# Shaping a minibinder for avian interleukin-4

This site on interleukin-4 from Neognathae birds poses a mixed chemical problem. Its helices expose tryptophan, leucine and methionine side chains close to both acidic and basic ones, so a binder has to cover greasy surface while accommodating charges of either sign. The starting design is a helical minibinder of 85 residues.

Target sequence: MSILGRVLLPLLALLACQGDVVTSWTHTLRTNMLKESIRLLHQLQQTEVSCNEMNVTNIFADYKPGDTMEILCKAATVARQGRSCHRSLEGIYDNLLGLLRGNRMEHKAPCPVAAGSTTSLKNFLKELHQVLQKQYKNQK

Starting binder sequence: SENEKLQAAFKSKEFKKLIKELSKAVKSKASRETLKSILTKIRDVLEEFGPEELAGSIDMVIRLPDPELFLKYIEEFIEIAEAGQ

This is the structural model for those sequences.
């Protein structure tokens, strides 16, 4: 058994194990972040808040299922706008930022949101909840 | 490759120093704000070396609301980082 086999092969195995462990850790963390965001959105939808009728841009009007990271980035912009209205929206905003940062294609948020049709904050939260639920199922 | 960037980061002197600081702070039961400050510096080092997914995951840990999960993920991260050194 050569010295190269004794040194190089274990080093390559450690490198592969390191990457796999980091990937597993990251995946578990993202799953828990999604779960907490879904739970928070469910609670917000069960609670009457004074800002439920607040108008926000309807970012879901043009939503396509393949653009999940783009829609989440725009959702962070909308959640930021409602931040002063409800403390839990700050939690949603922070969680969306975390999820965006975990993807290699993500750049700085908030994403620009073009002027367009509006919807209620209540409807926005309902649609965001559905998007995150689908994302959670796809990650399982 | 992402794995090469990860290795370069984990073996850097600055990263090793920060992992030692984080480990010491956890053992001394430092405040959440102290732990977040060290994690922010670790994230900045990771961004320089380029493993973007891991840097983003550190941002997720900083934002975890549950203090038990916050510590759990920090302790696991320390173990992973020390094994890679």

All structures and outcomes here are computed predictions, with no affinity measurements behind them. Each mutant is built on the best design so far, called the reference, and compared with it. Changes are always made to the binder.

## Helices 4 and 5 and the loop between them

Q: What does E53R/Y73I do to the starting design?

A: The mutant is predicted to bind worse and is set aside. Binder Tyr73, in helix 5, lies against target Trp25, Thr28 and Leu29 and hydrogen-bonds to Asn32 and the Thr28 backbone. Isoleucine keeps only the Trp25 contacts, though binder Leu69 now meets target Asn32. In helix 4, binder Glu53 rests on target Thr26, whereas arginine only grazes Gly102 and Arg104. Either loss could be responsible.

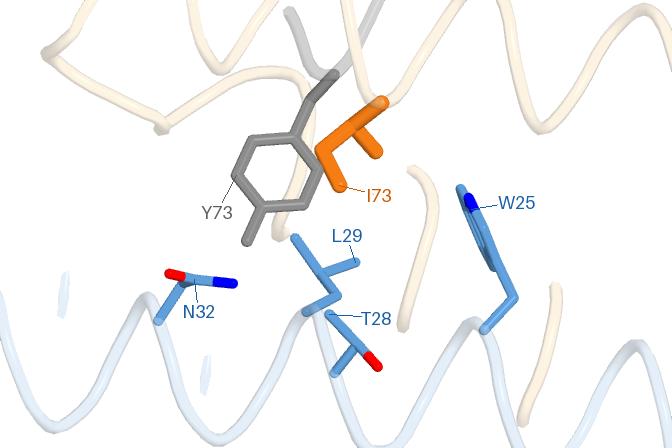
Y73I beside target Trp25, Thr28, Leu29 and Asn32, with the old side chain gray, the new one orange and target residues blue. Dashes in these pictures mark polar contacts in a single prediction; the text follows the consensus of the predictions, so the two can differ.

Q: How does the loop change L64Q fare?

A: It is predicted to be tolerated, with no gain, so the reference stays. Binder Leu64 touches target Leu29 and Met33, while the polar glutamine finds no lasting partner. Binder Tyr73 also loses some contacts, but binder Ile58 and Glu76 now engage target Trp25, which may compensate.

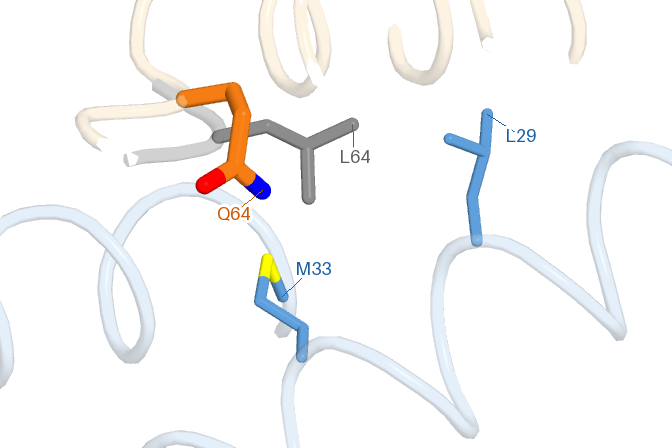
L64Q with target Leu29 and Met33.

Q: What happens with P65S, one position along the loop?

A: Predicted affinity increases, and this mutant becomes the reference. Binder Pro65 has no consistent contact, whereas serine hydrogen-bonds to target Glu36 and sits against Gly91. Elsewhere, binder Glu53 gains a hydrogen bond to target Thr23, and binder Arg63 and Asp66 meet target Gly98 and Glu36, respectively. Serine offers a hydroxyl, a backbone NH and more flexibility than proline, which probably helps the loop settle on this polar patch.

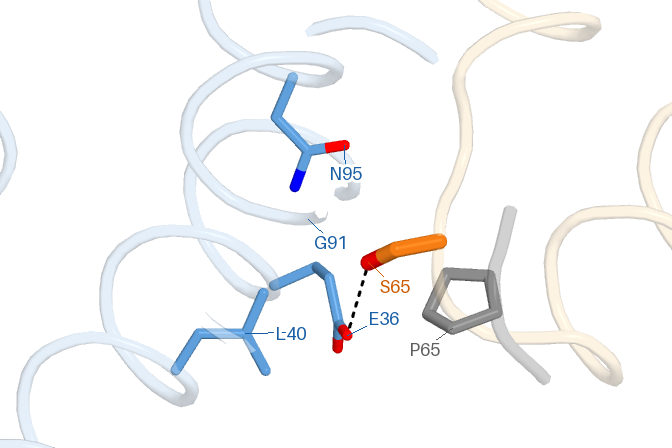
P65S with target Glu36, Leu40, Gly91 and Asn95.

## The surface around target Gln18 and Trp25

Q: Does A83R, near the end of helix 5, make a difference?

A: It ranks about the same and is not kept. Binder Ala83 only brushes target Gln18, and the much longer arginine makes no stable contact. The position seems too peripheral to matter much.

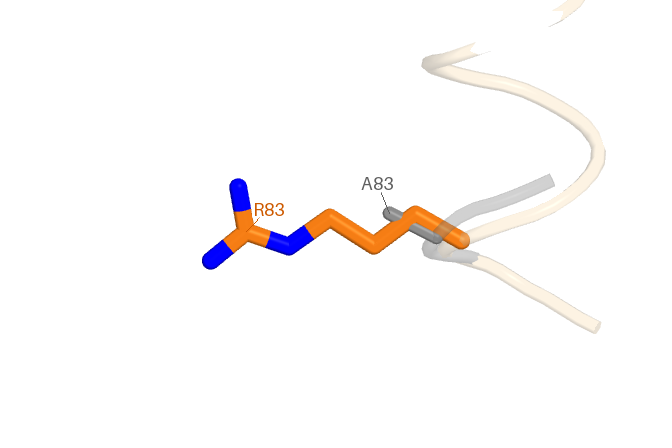
A83R, with no target residue near enough to be drawn.

Q: What is the effect of F77Q in the same helix?

A: The predicted loss is large, and the reference stands. Binder Phe77 lies against target Trp25, but with glutamine there is no reliable bound arrangement from which to read contacts. A polar amide is plausibly a poor partner for the broad indole ring, and it may also disturb the binder's own packing.

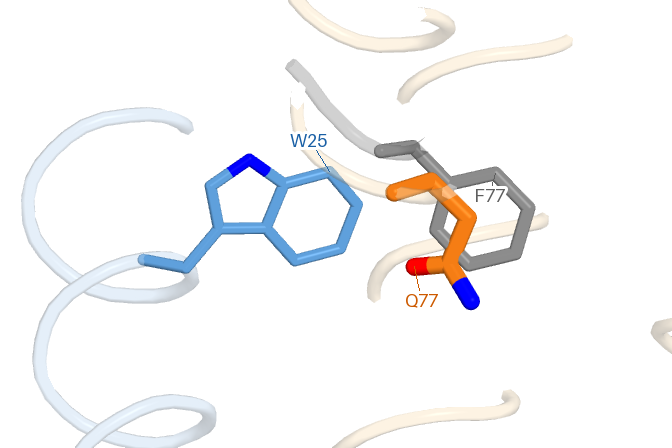
F77Q with target Trp25.

Q: How does L6F/F10Q, in helix 1, compare?

A: Predicted affinity is essentially unchanged, and neither change is adopted. Binder Phe6 keeps leucine's contact with target Val22 and also reaches Gln18. Binder Gln10 hydrogen-bonds to that same Gln18, which phenylalanine simply touched. Losses elsewhere, including the contact of binder Leu54 with target Val22, may offset these additions.

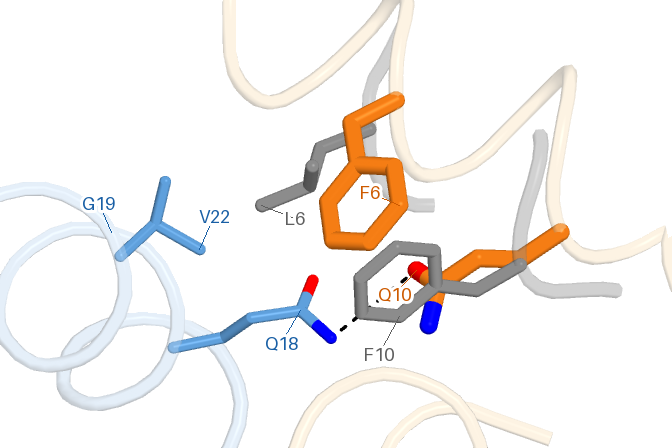
L6F/F10Q with target Gln18, Gly19 and Val22.

## The basic edge at target Arg101 and Arg104

Q: What follows from shortening an acid in helix 3 with E47D?

A: The mutant ranks level with the reference, which is retained. Both glutamate and aspartate form a salt bridge with target Arg101, whose long, flexible side chain can presumably accommodate either length.

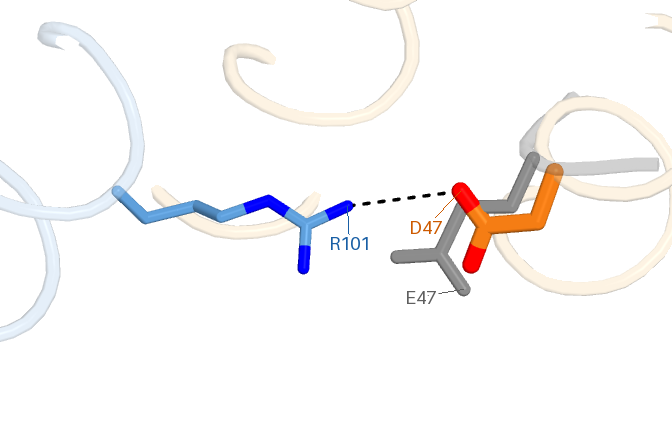
E47D with target Arg101.

Q: What about two lysines in helix 4, E53K/S57K?

A: This pair ranks worse and is dropped. Binder Glu53 and Ser57 hydrogen-bond to target Thr23 and Thr26, respectively, and both bonds disappear. Binder Lys53 only skims target Gly102 and Arg104. Binder Lys57 still touches target Thr26 and bonds to the Gly102 backbone, but leaves Trp25. The lost threonine bonds and added positive charge near target arginines are possible causes, though the two changes cannot be separated.

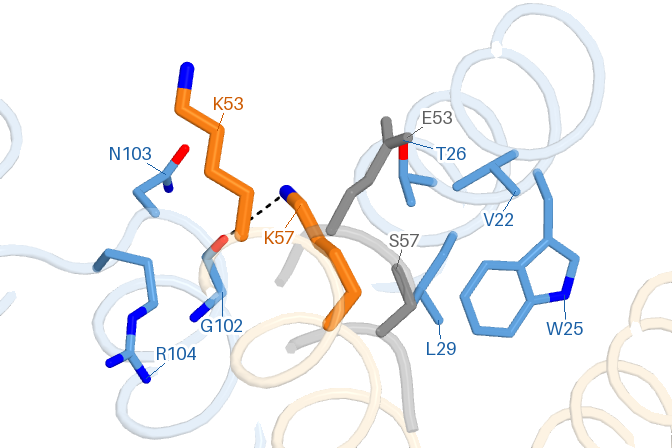
E53K/S57K with target residues including Trp25, Thr26, Gly102 and Arg104.

## Side chains facing target Trp25

Q: How does L54F/E76L affect the design?

A: It is predicted to bind far worse, so both changes are discarded. Binder Phe54 touches target Val22 and Trp25 just as leucine does, and binder Leu76 rests on Trp25, which glutamate scarcely reaches. However, the hydrogen bonds from binder Glu53 and Ser57 to target Thr23 and Thr26 are lost, with the serine switching to Trp25, and binder Phe10 leaves target Gln18. Altered packing may shift the binder, although neither change can be blamed individually.

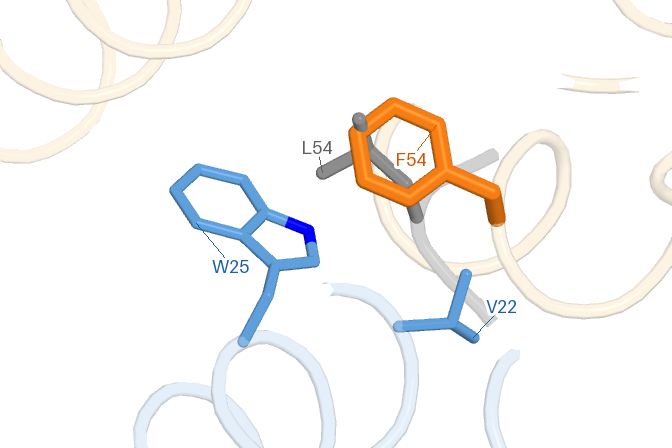
L54F with target Val22 and Trp25.

Q: What does F77L do?

A: Leucine is predicted to be tolerated, though Phe77 stays in the reference. Binder Leu77 still contacts target Trp25, while binder Glu53 loses its bond to target Thr23. Together with F77Q, this suggests that position 77 needs a hydrophobic side chain, which need not be aromatic.

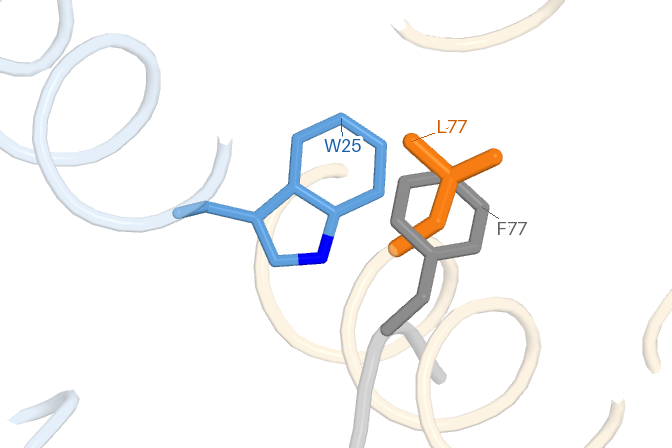
F77L with target Trp25.

## The binder loop and the region around target Glu36

Q: What happens when two changes are combined as E52H/L64Q?

A: Predicted affinity decreases, and the reference holds. Binder Glu52 forms a salt bridge with target Arg104, which histidine merely touches. Binder Gln64 gives up leucine's contacts with target Leu29 and Met33 and hardly reaches Glu36, while binder Asp66 and Leu69 also lose contacts. L64Q alone is neutral in the starting design, which casts suspicion on E52H, but the loop now carries Ser65 and may respond differently.

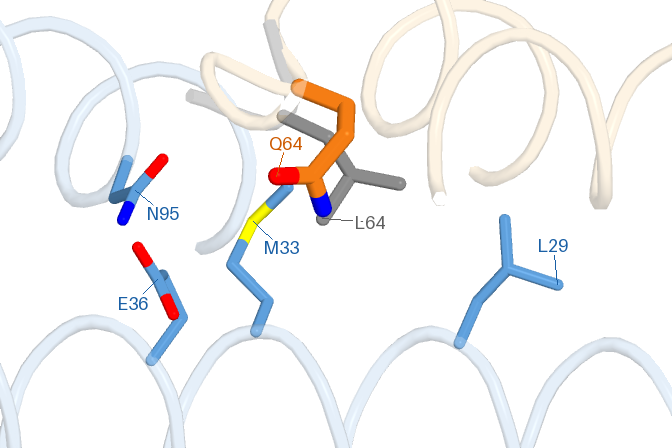
L64Q with target Leu29, Met33, Glu36 and Asn95.

Q: How does exchanging an acid for its amide, D66N, turn out?

A: The change is predicted to be advantageous and joins P65S in the reference. Binder Asp66 sits against target Glu36, bringing like charges together. Asparagine keeps the contact and adds a hydrogen bond, so a likely repulsion becomes an attraction with little change in shape. Binder Leu69 moves from target Asn32 to Glu36, and binder Tyr73 loses some hydrogen bonding, apparently a smaller cost.

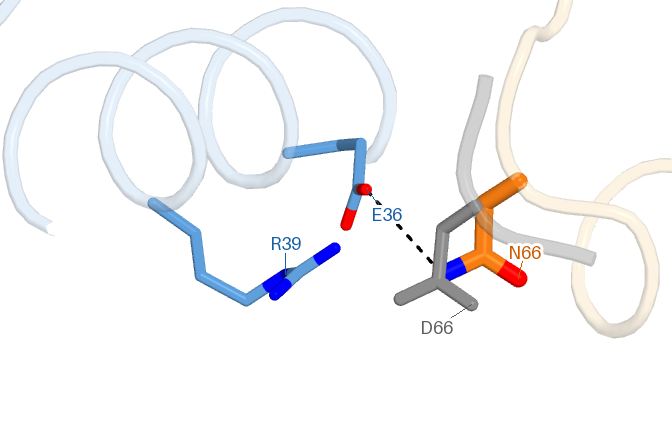
D66N with target Glu36 and Arg39.

Q: What is the result of L69E, early in helix 5?

A: It is predicted to be damaging, so leucine remains. Binder Leu69 leans on target Glu36, whereas glutamate hydrogen-bonds to Asn32 instead. Meanwhile, binder Ser65 loses its contact with target Gly91 and the hydrogen bonds it makes to Asn95 in the reference. An acid near target Glu36 may push the loop away, outweighing the new bond.

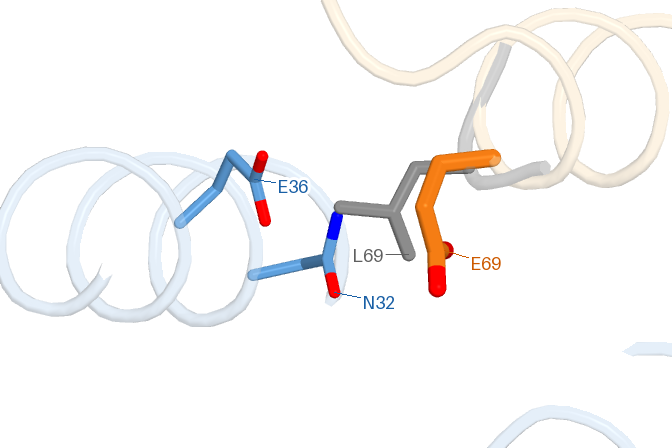
L69E with target Asn32 and Glu36.

## Target Arg101 and the rim of the interface

Q: How does D59N/R63Y, in helix 4, fare?

A: This mutant is predicted to bind better and becomes the reference. Binder Asp59 has a salt bridge with target Arg101, which asparagine only brushes. Binder Tyr63 keeps arginine's contacts with target Leu97 and Gly98, and also lies against Arg101 and hydrogen-bonds to it. Farther away, binder Asn3 gains a bond to the backbone of target Gln18. A neutral ring may suit this basic neighborhood better than another arginine, but the credit belongs to the pair.

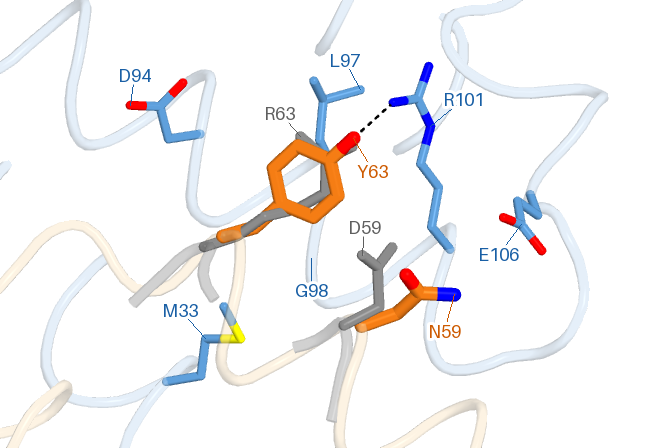
D59N/R63Y with target residues including Leu97, Gly98 and Arg101.

Q: What does E52D/K72Q bring?

A: There is no clear predicted gain or loss, and the pair is not carried forward. In this reference binder Glu52 has no regular partner, while Asp52 forms a salt bridge with target Arg104. Binder position 72 makes no lasting contact as lysine or glutamine. Binder Asn59 gains a hydrogen bond to target Glu106 as binder Asn3 loses its bond to target Gln18, so the effects may be small or may cancel.

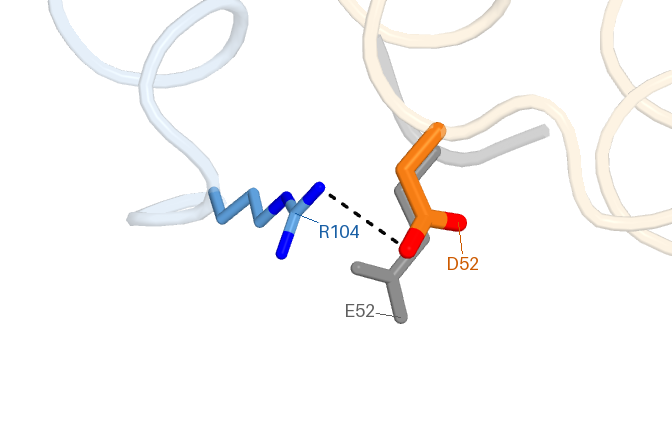
E52D, from the double mutant, with target Arg104.

Q: And E52D on its own?

A: It ranks about the same, leaving the reference in place. Here neither acid holds a consistent target contact, and binder Asn3 and Leu6 lose touch with target Gln18. The salt bridge in the double mutant therefore looks like an unreliable feature.

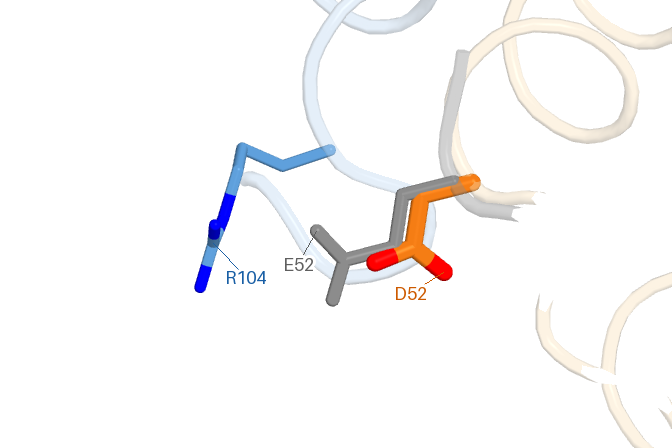
E52D alone, with target Arg104.

Q: What does reversing a charge with E68K do?

A: Predicted affinity holds steady, and the reference is unchanged. Neither glutamate nor lysine at binder position 68 engages the target in a sustained way, which probably explains why the sign matters so little.

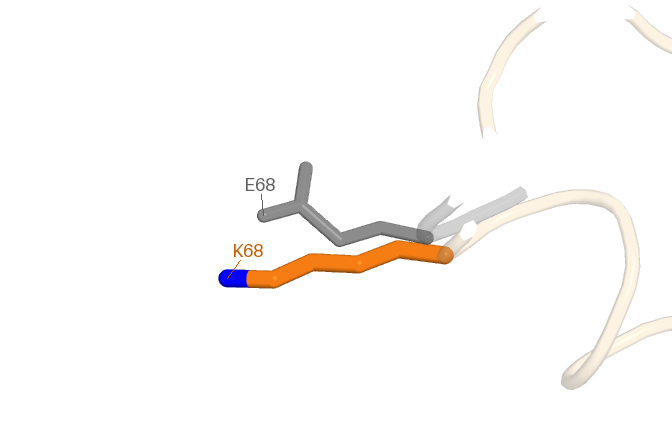
E68K, with no target residue close enough to appear.

## The whole interface

The best design overall is D59N/R63Y/P65S/D66N. It ranks far better than the starting design, and its interface is predicted with confidence.

Final binder sequence: SENEKLQAAFKSKEFKKLIKELSKAVKSKASRETLKSILTKIRDVLEEFGPEELAGSINMVIYLSNPELFLKYIEEFIEIAEAGQ

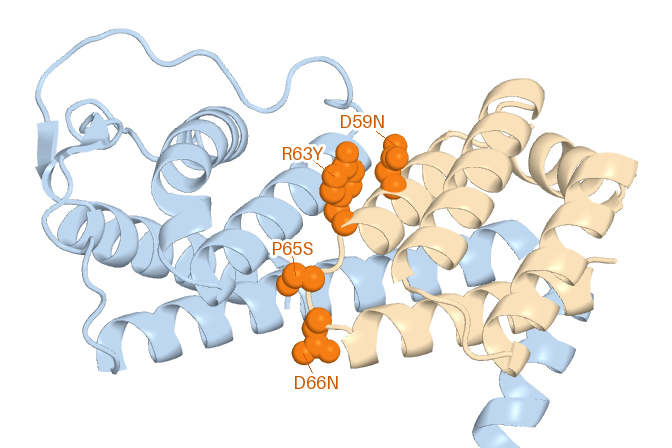
The final complex, with the target pale blue, the binder pale orange and the side chains changed by D59N/R63Y/P65S/D66N as orange spheres.

The predictions favor a hydrophobic center of suitable size. Binder Leu54, Val61, Tyr73, Phe77 and Ile80 surround target Trp25, while binder Met60 and Leu64 cover target Leu29 and Met33. Position 77 accepts phenylalanine or leucine. The case for binder Met60, Val61 and Ile80 rests on modelled contacts alone.

Around that center, the predictions favor well-placed hydrogen bonds, often from neutral side chains. Binder Ser65 pairs with target Asn95, binder Asn66 with target Glu36, and binder Tyr73 with target Asn32. Binder Tyr63, introduced alongside Asn59, meets target Arg101, and binder Glu53 and Ser57 hold target Thr23 and Thr26. The changes tried at binder positions 6, 10, 47, 68, 72 and 83 make little predicted difference.

The clearest things to avoid, according to the predictions, are glutamine at binder position 77 and acids at positions 66 and 69, near target Glu36. The pairs E53R/Y73I, E53K/S57K, E52H/L64Q and especially L54F/E76L are also disfavored, and each gives up existing polar contacts. The favored binder keeps target Trp25 covered by nonpolar side chains while preserving the hydrogen bonds on either side of it.